# Reading a nanobody interface on an ATPase

The surface this nanobody covers on its target, an ATPase from Ahniella affigens, combines aromatic and aliphatic side chains from strands and helices. Loops alongside offer backbone groups for hydrogen bonding.

Target sequence: MTHSLTIERRLPGPLERVWRYVADSELRSQWLAAGDLVPKPDAALELVWRNDQLSEATDLRPAGFAEVSSAVCTILSIEPPRHLRFDWPGVGEVTIDLSESSAGVLLRLTHRAIPNLAMRHMVGAGWHAHLDILVALIDGTQAPSFWSHWQTLKRQYESAANT

Starting nanobody: QVQLVESGGGSVQAGGSLRLSCAASGTTGSIAVIGWFRQAPGKEREGVAALMLMFGLSYYADSVKGRFTVSLDNAKNTVYLQMNSLKPEDTALYYCAAVRVIRSDDPFSKDYDYWGQGTQVTVSA

Computed backbone of the complex, before any changes:
Amino acid sequence: MTHSLTIERRLPGPLERVWRYVADSELRSQWLAAGDLVPKPDAALELVWRNDQLSEATDLRPAGFAEVSSAVCTILSIEPPRHLRFDWPGVGEVTIDLSESSAGVLLRLTHRAIPNLAMRHMVGAGWHAHLDILVALIDGTQAPSFWSHWQTLKRQYESAANT
Amino acid sequence: QVQLVESGGGSVQAGGSLRLSCAASGTTGSIAVIGWFRQAPGKEREGVAALMLMFGLSYYADSVKGRFTVSLDNAKNTVYLQMNSLKPEDTALYYCAAVRVIRSDDPFSKDYDYWGQGTQVTVSA
């Protein structure tokens, strides 16, 4: 049995600015993970997380987490500036779609084929926390500190699944 | 490349505790999973515990749940296996293993890239 999730965020535009935060390694590292993105199908995408850098100095990394984590993903499809889909081995398949409206840019993130419920809680809280930081960056507001925000969200995801 | 060295094995009476260490060296920054495996005489190697380092997510074989705990010390690049309430059935050679890329949704798949030499745990009745 596999699991899936979808998270949406509304962001100020323009679309091309939001896309740069997905596609550019330096900009993406400010809310998610570093890694050069070659925009073609079947290219490797190595994502490198340093979540301490997304956290205030007093917001300590929980026990059991590596200081630096990485994943070698594969791009399945990409259509700049609107669409990225990649495979994350052992964790699932991620799709990021951007669309414009009069209200700004809608970012839709879908993560499918998550192998178990424990991982769904982890990646759900992870995407939620990372996307909250992205929204704060683009809005020019104070971002939440990653580790404490993630832990609060994880508890919420766990409670919702148990009901 | 990655080198893994286990330590902390020994002999203990049933009900006792031991803490195993898996010290990692080399290019360790991209390790995704560290797993503990064991092999008793005449048996196949089996998974015991695993830690997904990106998610801080621990997995345990049913036979050890509630008795064993895996943890990480980032400063020492060391993963620990705390073994409590030990039973004679836990007697085995214990190995740590590491993989850079998750290739299976089963953390106890033996498809790991790097393996230590093992440390012996002996539990007497």

Numbering is sequential along each chain and follows no antibody scheme. All structures and binding effects here are computed, not measured.

At the start, binder CDR2 residues M54 and F55 lie against the hydrophobic patch around target W88, while CDR3 reaches target P89, G90 and P115. Each step mutates the parent sequence, meaning the best binder so far, and its mutations carry forward only if they improve on it.

## Step 1: L51F and F55Y

Binder L51 grazes target G64, while F55 rests against target W88, V91, M122 and V123. After these mutations, the binder shows a large predicted loss in affinity relative to the parent sequence. No reliable pose emerges. Burying tyrosine's hydroxyl among nonpolar groups may be costly, though the bulkier F51 could also contribute.

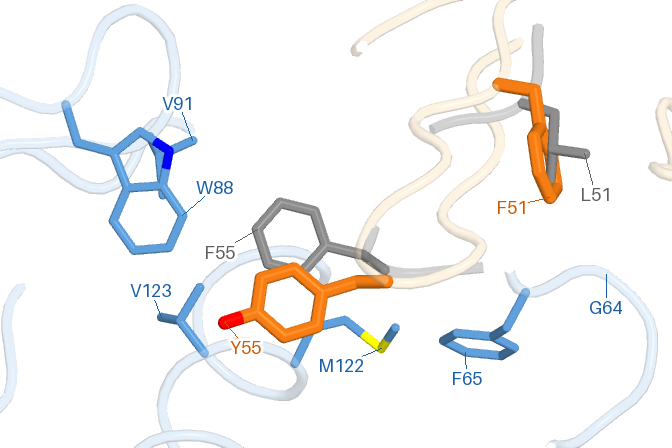
F55Y and L51F near target G64, W88 and M122, with old side chains gray, new ones orange and target residues blue. In every panel, a dashed line is a polar contact in that particular model; some don't hold up in repeat predictions, and the text doesn't count them.

## Step 2: M54A and I102Y

Binder M54 contacts target W49, S69, S70 and W88, and I102 meets target G90. The pair leaves the modelled hold on the target far looser. The binder's placement becomes uncertain, plausibly because alanine cannot span the space methionine fills beside the tryptophans.

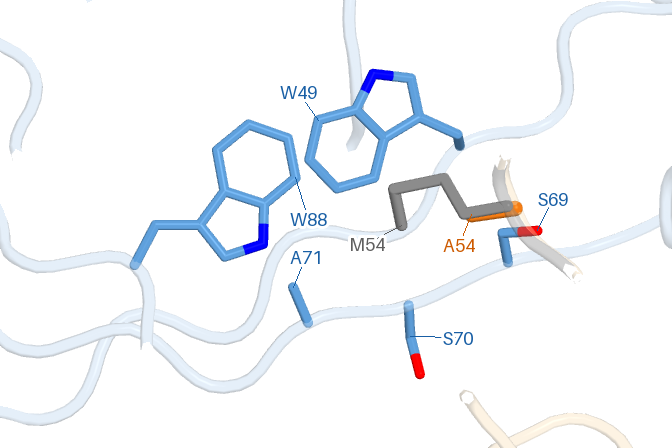
M54A overlaid on the earlier pose, near target W49 and W88.

## Step 3: T28I, I31L, M52I and L53A

Binder T28 and I31, in CDR1, have no lasting target contact. M52 touches target M119, and L53 lies against target A66, their backbones hydrogen bonded. This variant is predicted to bind far more tightly and becomes the parent sequence.

A53 keeps both interactions with A66, so leucine's bulk appears unnecessary there. I52 only brushes M119, I28 and L31 remain unengaged, and binder L72 loses target G64. These contacts do not explain the gain, and no single mutation can be credited.

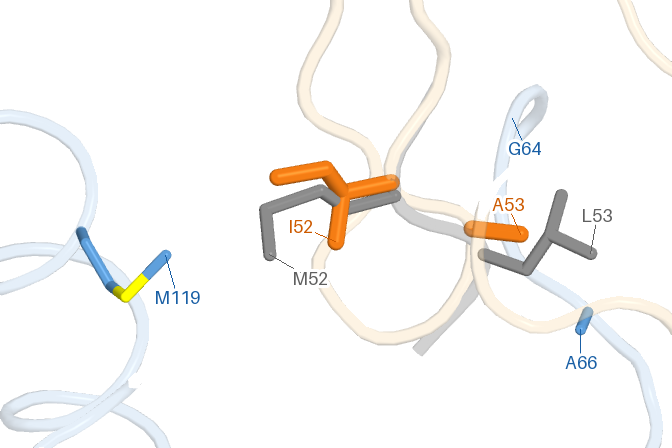
L53A and M52I beside target G64, A66 and M119.

## Step 4: S30R and R103L

Binder S30 skims target V68, and R103 skims target P89 and G90. With both mutated, computed affinity falls far below the parent's. No dependable pose explains why, although adding a charge to CDR1 and removing one from CDR3 could disturb either loop.

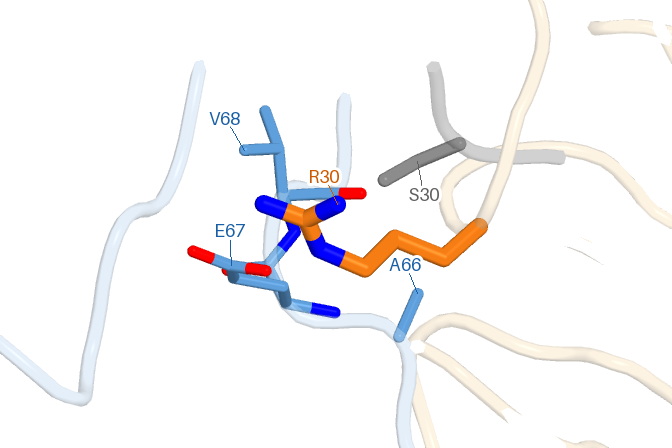
S30R overlaid on the earlier pose, near target E67 and V68.

## Step 5: F55L and R103Q

Binder F55 now contacts target W88, V91, M119, M122 and V123, while R103 lightly meets target P89 and G90. The mutations leave the predicted grip much weaker. The complex is unresolved, but leucine probably covers this broad patch less well than an aromatic ring. Losing the arginine may also matter.

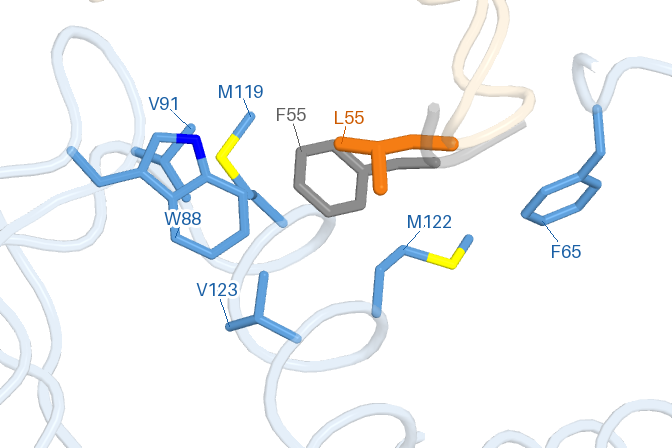
F55L overlaid on the earlier pose, among target W88, V91 and M122.

## Step 6: G56N and D105E

Binder G56 just reaches target G64 and F65, and D105 rests on target P115. With these mutations, the binder is expected to bind far more loosely.

N56 sits against G64 and F65 and hydrogen bonds to the backbone of target A63, while binder L57 gains target A118 and I102 gains target P89. However, E105 disengages, and hydrogen bonds vanish from binder A53 to target A66 and from framework N74 to target E67. The new contacts seem to displace more valuable ones.

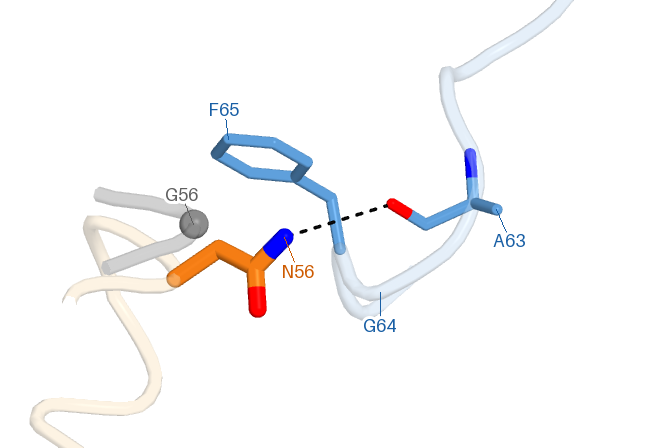
G56N beside target A63, G64 and F65.

## Step 7: A53K and M54A

Binder A53 pairs with the backbone of target A66, and M54 touches target W49, S69 and W88. After the mutations, predicted affinity drops sharply. The binder finds no clear position, perhaps because nonpolar contact is removed just as a charge arrives next door.

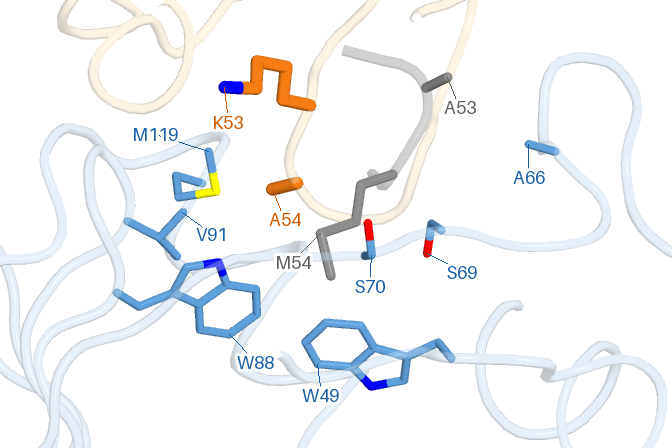
M54A and A53K near target W49, A66 and W88.

## Step 8: G56D, L57I, R103S and S104A

Binder L57 contacts target M122. More faintly, G56 meets target G64 and F65, R103 meets target P89 and G90, and S104 meets that same glycine. This set leaves the computed hold far looser. No trustworthy pose remains. As in step 6, position 56 may need glycine's flexibility, but the effects cannot be separated.

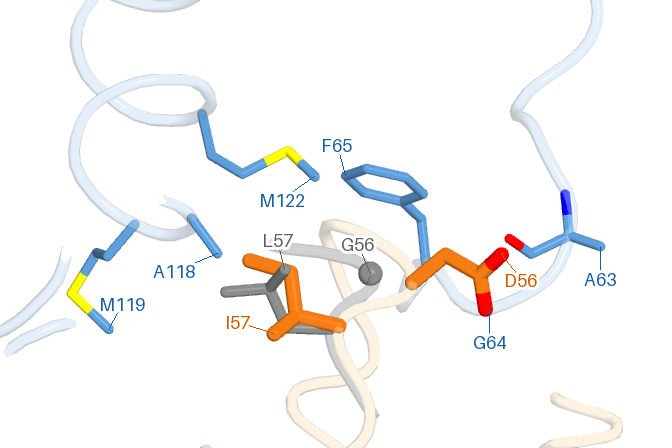
L57I and G56D overlaid on the earlier pose, near target G64, F65 and M122.

## Step 9: A53L, V101F, I102A and D105W

Binder A53 contacts target A66. In CDR3, V101 touches target A71 and V72, I102 target G90 and V91, and D105 target P115. The variant is predicted to bind much more weakly.

W105 spreads over target P115, N116 and M119, but F101 loses steady contact, A102 merely grazes target P89, and L53 keeps only its backbone bond. The tryptophan's added surface apparently cannot offset these losses.

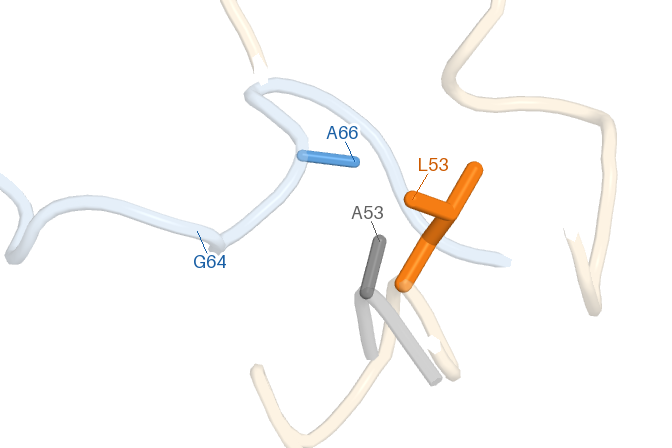
A53L beside target G64 and A66.

## Step 10: A53T, M54A, V101R and I102L

Binder A53 and M54 cover target A66 and the W49/W88 patch, while V101 and I102 cover target A71, V72, G90 and V91. After these mutations, modelled affinity is far lower. With no settled pose, both the shortened side chain at 54 and a charge facing nonpolar residues at 101 are plausible causes.

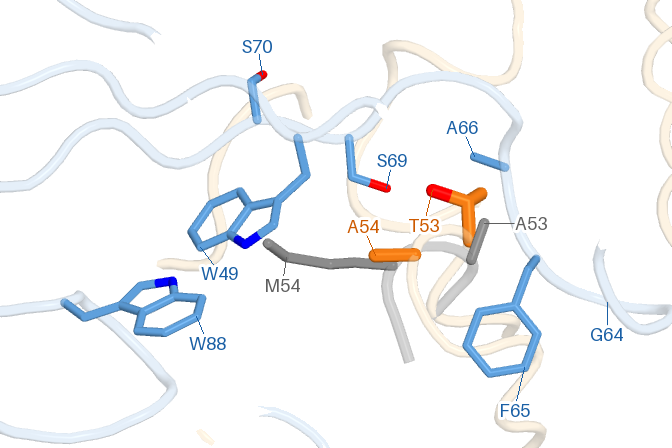
M54A and A53T overlaid on the earlier pose, near target W49, A66 and W88.

## Step 11: Y59L and I102L

Binder Y59 brushes target N116, and I102 sits against target G90 and V91. The pair leaves the expected hold much looser. No firm placement emerges. Leucine matches isoleucine in size, so branching may matter at 102, or the tyrosine may support CDR2.

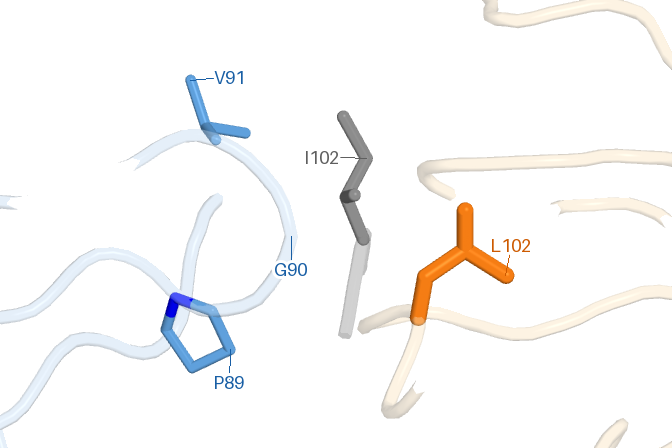
I102L overlaid on the earlier pose, beside target P89, G90 and V91.

## Step 12: L57W and S104Q

Binder L57 touches target M122, and S104 scarcely reaches target G90. This variant is predicted to bind more tightly and becomes the parent sequence.

W57 covers target A118, M119 and M122, and Q104 hydrogen bonds to target N116. The broad indole ring likely suits this nonpolar helical face, though either mutation could supply the gain.

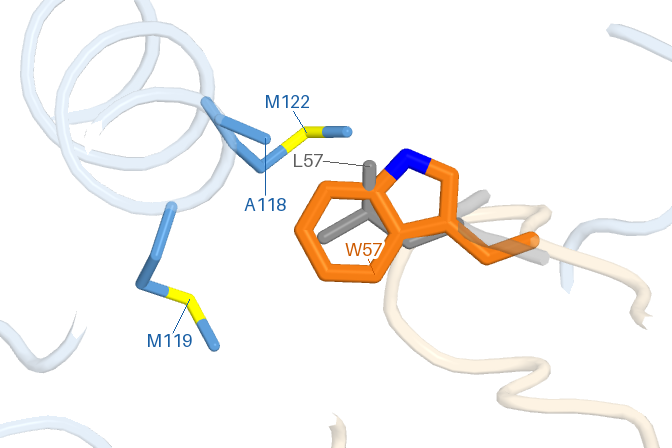
L57W against target A118, M119 and M122.

## Step 13: A32G and Q104S

Binder A32 has no persistent target contact, while Q104 bonds to target N116. After these mutations, the binder shows a predicted gain in affinity, and both carry forward.

The restored S104 keeps the N116 bond, and binder D105 now bonds to N116 too. Shorter serine may let its neighbor approach, or G32, still away from the target, may help the loops adjust.

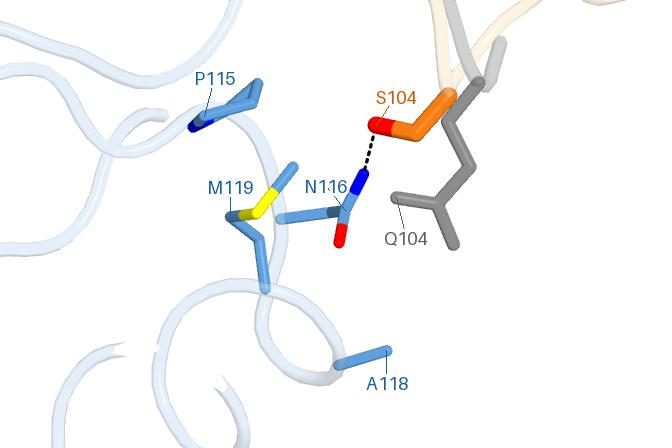
Q104S near target P115 and N116.

## Step 14: S104I and D105N

Binder S104 and D105 both hydrogen bond to target N116. Replacing them leaves the modelled grip far weaker. The pose is uncertain, but isoleucine has no hydroxyl and asparagine no negative charge, so weaker polar pairing is a likely reason.

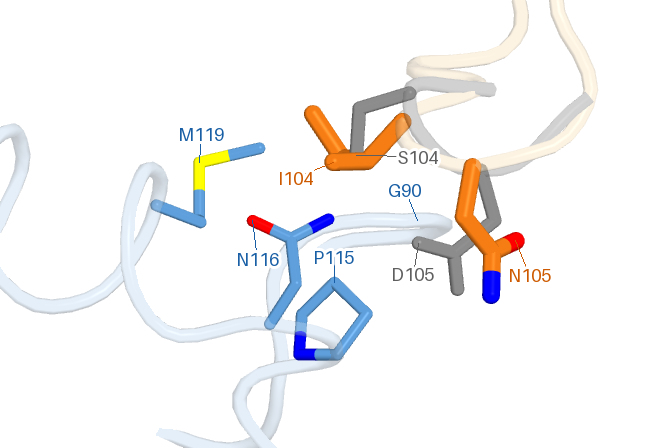
S104I and D105N overlaid on the earlier pose, near target P115 and N116.

## Step 15: G29T and D105W

Binder G29 shares a backbone hydrogen bond with target S70, and D105 bonds to target N116. The mutant is expected to bind far more loosely. It cannot be placed reliably. Threonine may restrict the CDR1 backbone, and tryptophan cannot accept hydrogen bonds as aspartate does.

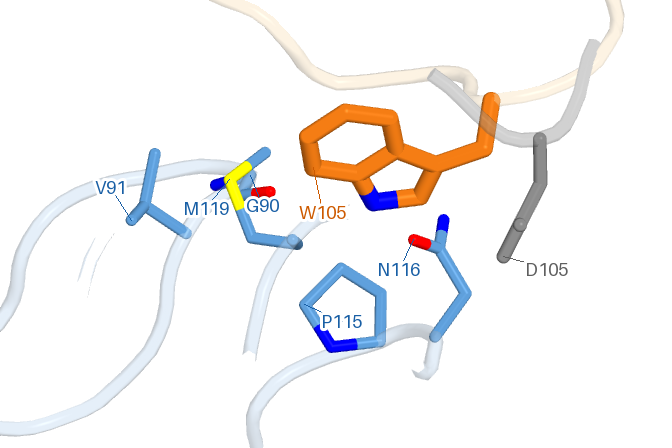
D105W overlaid on the earlier pose, near target P115, N116 and M119.

## Step 16: M54L and F55V

Binder M54 and F55 share target W88 and extend toward target W49 and M122, respectively. After these mutations, computed affinity falls steeply. No convincing pose remains although both residues stay hydrophobic, suggesting that reach and shape matter too.

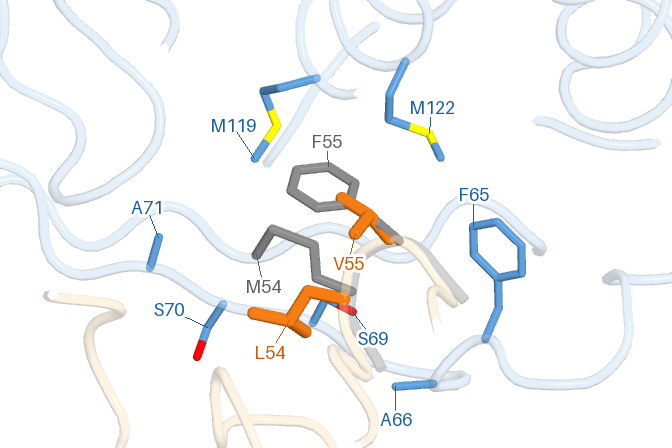
M54L and F55V near target S69, S70, M119 and M122.

## Step 17: A53L, M54A, D105G and D111E

Binder A53 bonds to target A66, M54 meets the target's tryptophans, D105 bonds to target N116, and D111 has no stable partner on the target. Together the mutations leave the predicted hold far looser. The complex is ill defined, possibly because nonpolar contact and a hydrogen bonding group disappear together.

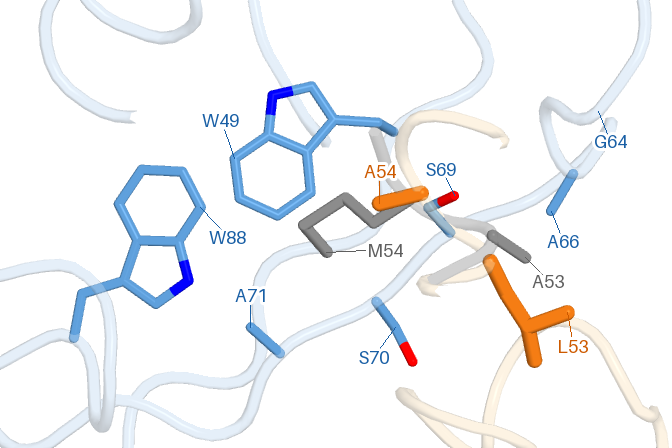
M54A and A53L overlaid on the earlier pose, near target W49, A66 and W88.

## Step 18: A53L and W57Y

Binder A53 adjoins target A66, and W57 covers target A118, M119 and M122. This variant is predicted to bind much more weakly. No clear arrangement emerges. Tyrosine may cover less of the helix, and leucine, though accommodated in the starting design, may fit less well than alanine.

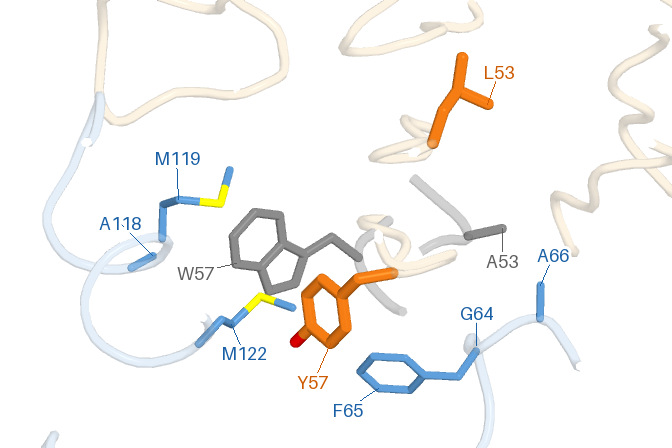
W57Y and A53L near target A66, A118 and M122.

## What this target wants from a binder

The best design comes from step 13 and is predicted to bind far better than the start. It carries T28I, I31L, A32G, M52I, L53A and L57W.

Final nanobody: QVQLVESGGGSVQAGGSLRLSCAASGTIGSLGVIGWFRQAPGKEREGVAALIAMFGWSYYADSVKGRFTVSLDNAKNTVYLQMNSLKPEDTALYYCAAVRVIRSDDPFSKDYDYWGQGTQVTVSA

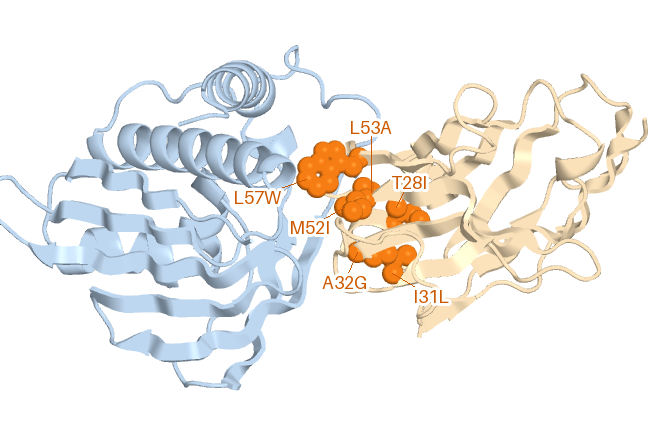
The final complex, with the target pale blue, the binder pale orange and side chains that differ from the start as orange spheres.

The predictions favor a hydrophobic CDR2 center: flexible methionine at 54 beside target W49 and W88, phenylalanine at 55 between target W88 and the helix, and broad tryptophan at 57 over target A118, M119 and M122. Small residues are preferred at 53 and 56.

Around this center, they favor keeping hydrogen bonds to the target backbone, from binder G29 to S70, A53 to A66, and N74 to F65 and E67. In CDR3, branched V101 and I102 suit target P89 and V91, while short, polar S104 and D105 suit target N116.

They disfavor shrinking 54 or 55, enlarging 53 or 56, and trading established hydrogen bonds for extra surface contact. Because every step combines mutations, each preference at a single position remains an inference.